The target is a DUF5130 family protein from an Actinomycetota bacterium.

Target sequence: MECWVAHVAGGEFFTARQRGDIEQAAQIAQRASGLTFAAFVGDVPSRDAAEDMLVKLPKAESCVLVAVDPQARTVDVVTGPQAQRWLPDDRCRLAILTMSSRFSVGDIAGGLRAGIILLGEQAAHPPELNTDEPA

Starting nanobody, numbered sequentially along the chain: QVQLVESGGGLVQAGGSLRLSCAASGRISSDALFGWFRQAPGKEREFVAVVNWSSGSTDYAHSVKGRFTISRDNAKNTVYLQMNSLKPEDTAVYYCAVALGWSHNWGKAYWGQGTQVTVSS

Here is the predicted structure of the unmutated complex.
């Protein structure tokens, strides 16, 4: 299933290659977890705004939204109720920490790719040890 | 705010062990998530291990699972990374990091300065 990836209003934030990398990460994560992954890059004035975006997505209950505001330098990971069962707070915050390390050196696309893949791995109902899949 | 200071890096032969420490000062919320990351020359910084400050729950990158162990000591405000069976590809600067709260502002980085680990063959 192809995941939704939003553009920055008024223009393309990513190159075609970067967008493809993010879309591929979303597909990998969806295959690993059964959840739908979406990314938004643009104006995200609060976590509540990110939650409002999430509830408007198709099948929002099983969706994971990574919302990035490059000007405010904030990232939020918000999850629908079904997704939350597989991605509790610690897992979302690990992804945020992972992404922020790349965001801090200007690599928004690479950070999103890495964070989305990690979220998919975390949600794939691991017994304790995440093992063989990409990471 | 929060300051993180890594220590314990150094030069070690392949197959050897090192234990890294990350001392945190300042206010640490009970829901904090501490992590170790590493960056080799010419490569991107990558996730190594995390631990939940309150619960002790852990997770690891695939490349280090079974060889590295993250732990914490809440009384000393310190997080450790025990690195066993070291390989030359583990050579990197190792960084401690902490996530506090839900929304993260990466312009206000909570990262240590890093400690060098060099594994000779």
């Amino acid at each position: 299933m192809e995941c939704w990836v939003a553009h920055v209003a008024g223009g393309e934030f990513f190159t075609a290659r970067q967008r493809g990398d993010i879309e591929q990460a979303a597909q990998i994560a969806q295959r690993a977890s059964g959840l739908t992954f979406a990314a938004f890059v643009g104006d995200v004035p609060s976590r509540d705004a990110a939650e409002d975006m999430l509830v408007k997505l198709p099948k929002a209950e099983s969706c994971v939204l990574v919302a990035v505001d490059p000007q405010a330098r904030t990232v939020d990971v918000v999850t629908g109720p079904q997704a939350q069962r597989w991605l509790p707070d610690d897992r979302c915050r690990l992804a945020i920490l992972t992404m922020s390390s790349r965001f801090s050196v200007g690599d928004i696309a690479g950070g999103l790719r890495a964070g989305i893949i990690l979220l998919g791995e975390q949600a794939a109902h691991p017994p304790e040890l995440n093992t063989d899949e990409p990471a | 705010q929060v300051q993180l200071v890594e220590s314990g890096g150094g030069l070690v032969q392949a197959g050897g062990s090192l234990r890294l420490s990350c001392a945190a000062s300042g206010r640490i919320s009970s829901d904090a998530l501490f992590g170790w990351f590493r960056q080799a020359p010419g490569k991107e910084r990558e996730f190594v291990a995390v631990v939940n400050w309150s619960s002790g729950s852990t997770d690891y990158a695939h490349s280090v699972k079974g060889r590295f162990t993250i732990s914490r000591d809440n009384a000393k405000n310190t997080v450790y990374l025990q690195m066993n069976s070291l390989k030359p590809e583990d050579t990197a600067v190792y960084y401690c990091a902490v996530a506090l709260g839900w929304s993260h502002n990466w312009g206000k980085a909570y990262w240590g300065q890093g400690t060098q680990v060099t594994v000779s063959s």

All structures and effects on binding described here come from computation rather than experiment.

## Round 1: L33->Y

Problem: What does L33->Y, in the binder's CDR1, do to predicted affinity?

Solution: It decreases, and the starting design remains the parent. Leucine rests against the target's helical R93 and L94. Tyrosine yields no reliable pose, perhaps because it is too large.

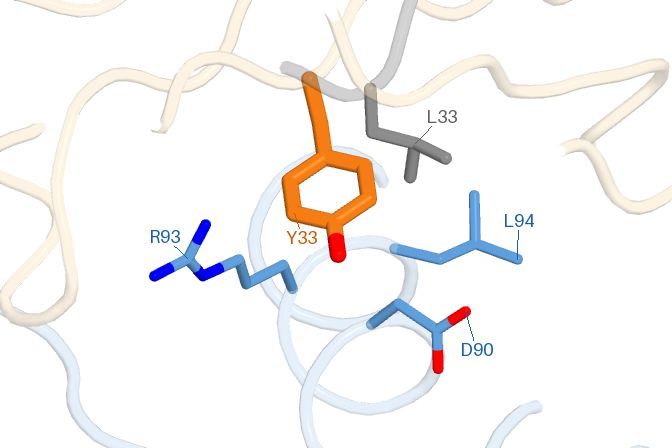
L33->Y near target D90, R93 and L94, with the old side chain gray, the new one orange and target residues blue. Only one of the repeated predictions is pictured each time, with dashes for its possible hydrogen bonds; only those that persist from model to model count as bonds in the text.

## Round 2: W102->R

Problem: How does the binder fare with W102->R in CDR3?

Solution: The modelled interaction gets stronger, making this the new parent. Tryptophan lies against target R47 and D89. Arginine keeps both contacts, despite sharing R47's charge, and adds a salt bridge to D89, packing on C92 and hydrogen bonds to R47, V77, T79 and L87. This partly charged patch may prefer a polar partner.

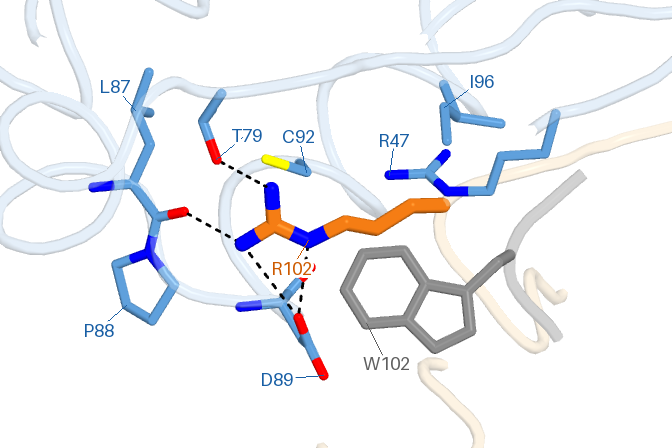
W102->R among target R47, T79, L87, D89 and C92.

## Round 3: L100->D

Problem: Does an acid in CDR3, through L100->D, alter predicted affinity?

Solution: It stays about level, so the parent stands. Neither side chain steadily touches the target, which probably explains the tolerance.

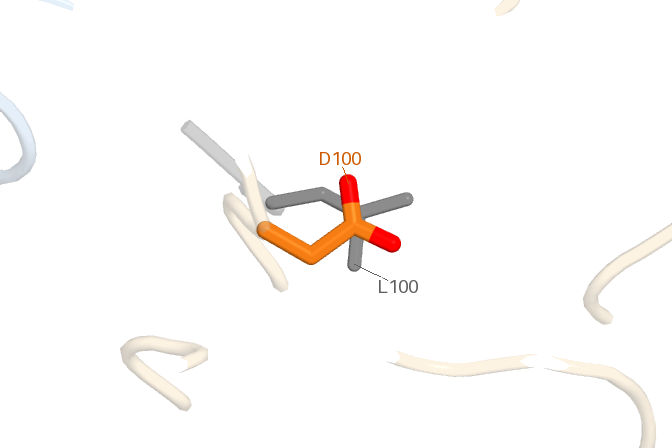
L100->D, with no target residue near enough to draw.

## Round 4: N52->Q

Problem: N52->Q lengthens a CDR2 side chain by one carbon. What follows?

Solution: Predicted affinity decreases sharply, and the swap is dropped. Asparagine hydrogen-bonds to and packs against target D90, whereas glutamine only grazes R93. Binder L33 also loses D90. The amide's reach seems to matter.

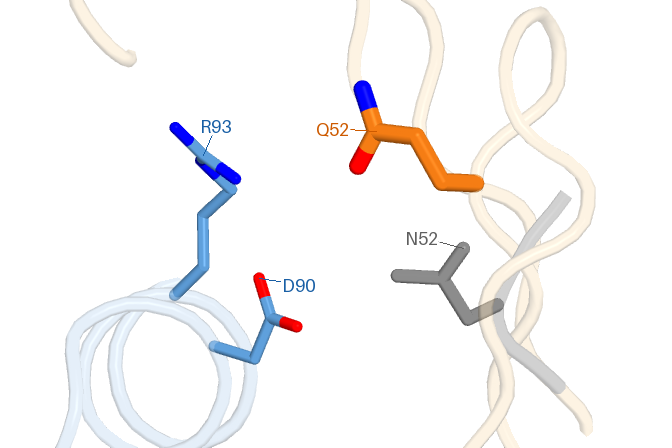
N52->Q beside target D90 and R93.

## Round 5: N52->V

Problem: What about a small, nonpolar residue there, with N52->V?

Solution: The modelled interaction gets much weaker, so asparagine stays. Valine touches target D90 but cannot hydrogen-bond to it, and binder L33 again loses that contact. A hydrocarbon is probably a poor neighbour for this carboxylate.

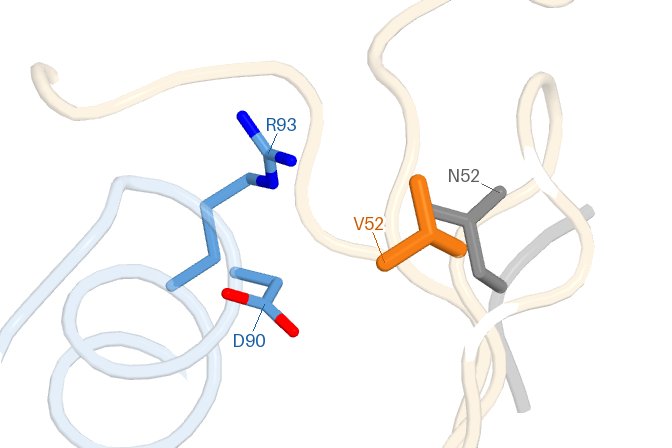
N52->V beside target D90 and R93.

## Round 6: D31->Q

Problem: What comes of removing a CDR1 charge with D31->Q?

Solution: Predicted affinity hardly moves, and the parent is retained. Aspartate forms a salt bridge with target R93 but sits near the acidic D89 and D90. Glutamine makes only a backbone hydrogen bond to R93, so lost attraction and relieved repulsion may cancel.

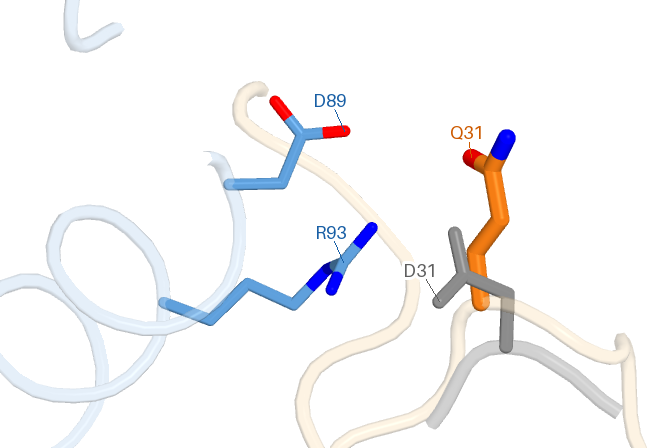
D31->Q near target D89 and R93.

## Round 7: R102->H

Problem: How does R102->H in the binder's CDR3 compare with the parent?

Solution: The modelled interaction is about as strong, and arginine stays. Histidine packs on target R47 and D89 without arginine's salt bridge or hydrogen bonds. Those bonds therefore seem dispensable, and round 2's gain may owe more to replacing bulky tryptophan with something polar.

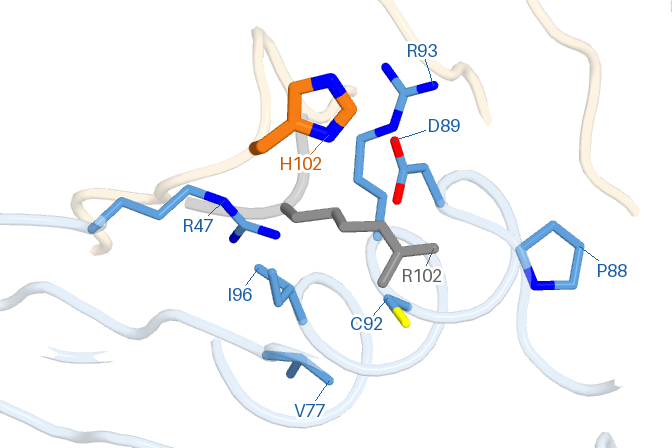
R102->H among target R47, V77, D89 and C92.

## Round 8: H104->W

Problem: What happens when H104->W enlarges a CDR3 ring?

Solution: Predicted affinity decreases greatly, and the swap is discarded. Histidine packs on target I96 while its backbone pairs with strand residue V75. The tryptophan variant cannot be placed confidently, possibly because the larger ring lacks room between strand and helix.

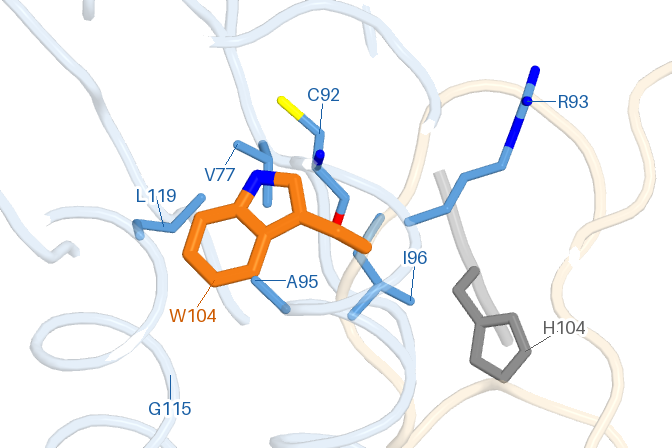
H104->W, overlaid on the parent's pose, near target V77, C92, R93 and I96.

## Round 9: L33->R

Problem: How does a positive charge in CDR1, from L33->R, affect the model?

Solution: The modelled interaction gets far weaker, so leucine remains. It contacts target D90, R93 and L94, while arginine gives no dependable pose. Together with round 1, this suggests a snug site for a modest, nonpolar side chain.

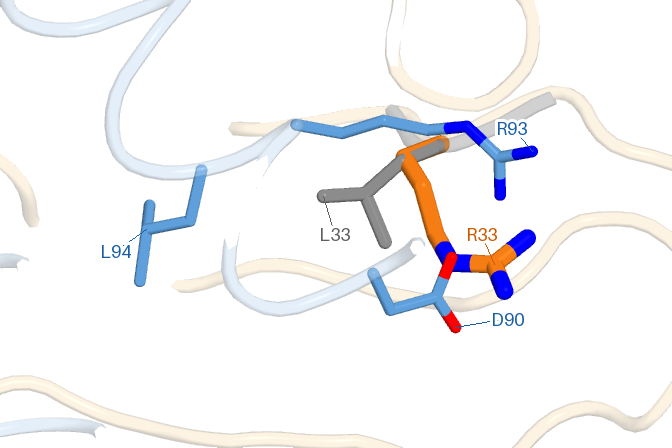
L33->R, overlaid on the parent's pose, near target D90, R93 and L94.

## Round 10: N105->Y

Problem: What is the effect of N105->Y in CDR3?

Solution: Predicted affinity increases, and this variant becomes the parent. Asparagine touches target T74, whereas tyrosine lies against A72 and R73, where a loop enters the strand. Its broad ring plausibly covers more surface.

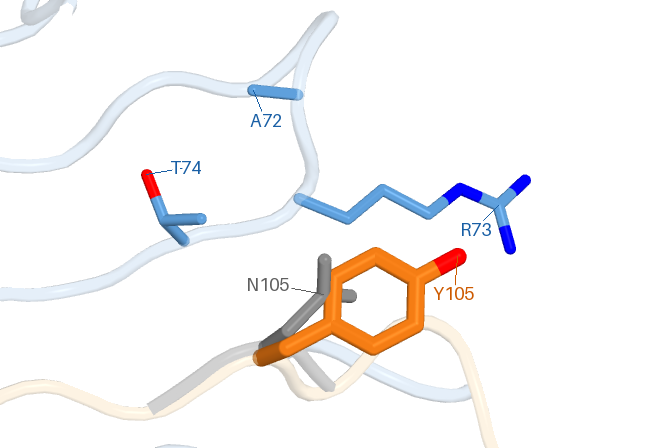
N105->Y beside target A72, R73 and T74.

## Round 11: V98->G

Problem: V98->G removes a CDR3 side chain. Does it matter?

Solution: The modelled interaction gets weaker, and valine is kept. Both residues merely brush target L97, though binder R102 stops packing on target R47. Glycine may loosen the loop.

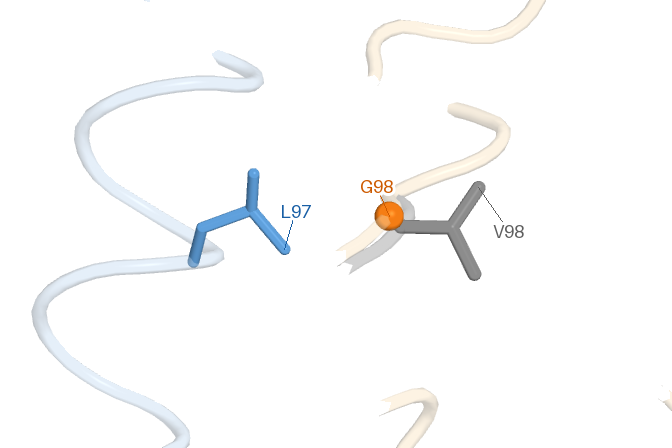
V98->G near target L97.

## Round 12: V98->F

Problem: And what does a larger side chain, V98->F, do?

Solution: Predicted affinity decreases, leaving the parent in place. Phenylalanine also just skims target L97. Binder R102 gains a hydrogen bond to target Q84, while binder Y105 loses target A72. Direct contacts explain neither swap at 98, so valine may help shape CDR3.

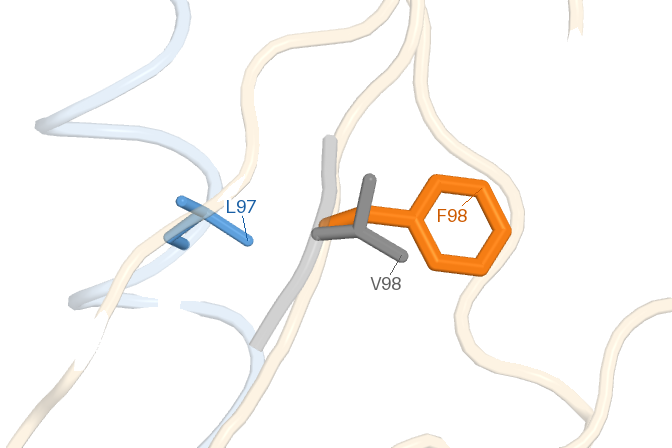
V98->F near target L97.

## Round 13: N52->H

Problem: Can histidine stand in for asparagine in CDR2, as N52->H?

Solution: The modelled interaction gets much weaker, and the swap is rejected. Histidine preserves both the hydrogen bond and the packing with target D90, yet binder L33 loses D90 and binder R102 loses backbone bonds to target R47 and V77. A hydrogen bond alone appears insufficient, and the ring may shift the binder.

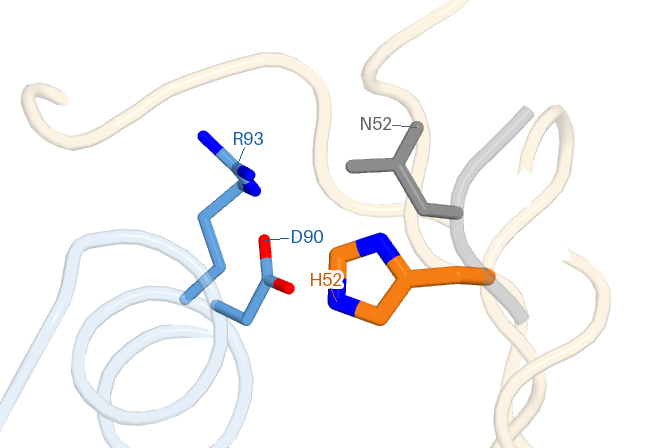
N52->H beside target D90 and R93.

## Round 14: N52->I

Problem: How does N52->I perform at the same position?

Solution: Predicted affinity decreases steeply, so the parent is unchanged. Isoleucine packs on target D90 without a hydrogen bond, and binder R102 loses the same backbone bonds. All four replacements cost binder L33 its D90 contact, suggesting that asparagine's size and polarity together seat this region.

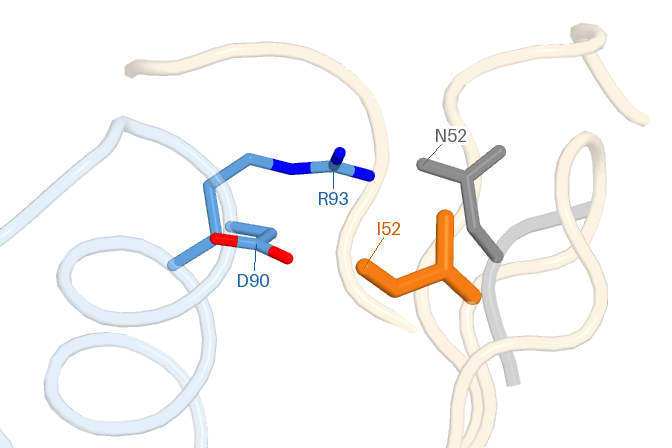
N52->I beside target D90 and R93.

## Round 15: A99->L

Problem: What results from extending a CDR3 side chain with A99->L?

Solution: The modelled interaction gets stronger, and the swap is carried forward. Alanine touches target R93 and L97, and leucine reaches I96 too, probably filling spare room along the helix. Among shifts elsewhere, binder D59 gains a salt bridge to target R91 and a hydrogen bond to Q122, while binder R102 loses its backbone bond to R47.

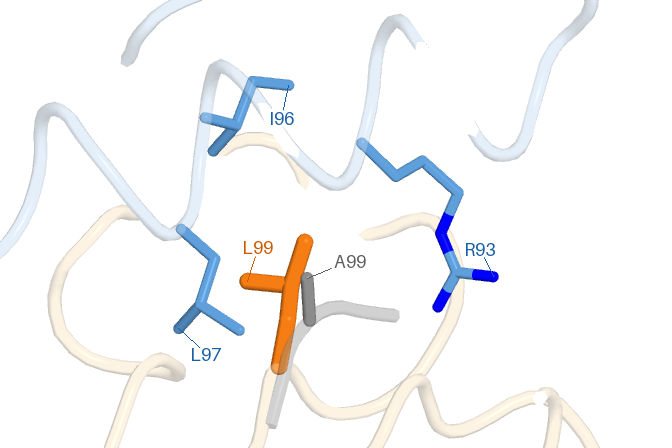
A99->L against target R93, I96 and L97.

## The resulting design

The best design combines W102->R, N105->Y and A99->L. Its predicted affinity is far higher than the start's, and its interface is modelled with confidence.

Final sequence: QVQLVESGGGLVQAGGSLRLSCAASGRISSDALFGWFRQAPGKEREFVAVVNWSSGSTDYAHSVKGRFTISRDNAKNTVYLQMNSLKPEDTAVYYCAVLLGRSHYWGKAYWGQGTQVTVSS

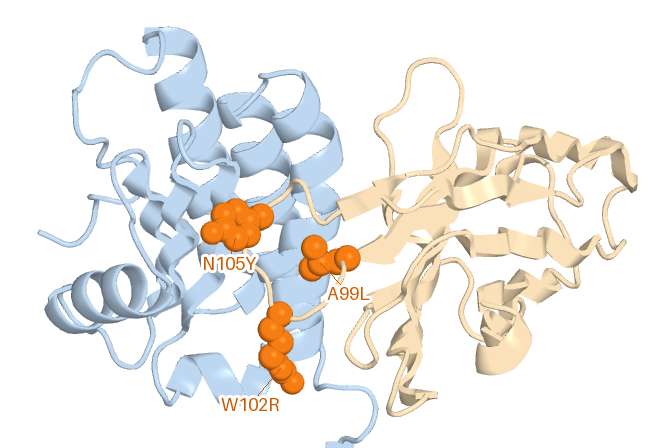
The final complex, target pale blue and binder pale orange, with side chains that differ from the start as orange spheres.

## What this target wants

The predictions favor nonpolar cover for the target's helical face around R93, L94, I96 and L97. Binder L33 and L99 supply it, alongside F37, F47, V50, A97 and W111, which no swap tests. Along the target's R73 to D76 strand, binder H104 and the untested W106 make backbone hydrogen bonds, and W106 also packs broadly against strand and helix. Tyrosine is preferred to asparagine at binder position 105.

The target's acidic residues appear to want well-fitted polar partners: asparagine at binder 52 for D90, and arginine or histidine at binder 102 for D89. Binder positions 31 and 100 tolerate the changes tried.

The models argue against large side chains at binder 33, tryptophan at 102 or 104, glycine or phenylalanine for V98, and replacing N52, even with a residue that keeps its hydrogen bond.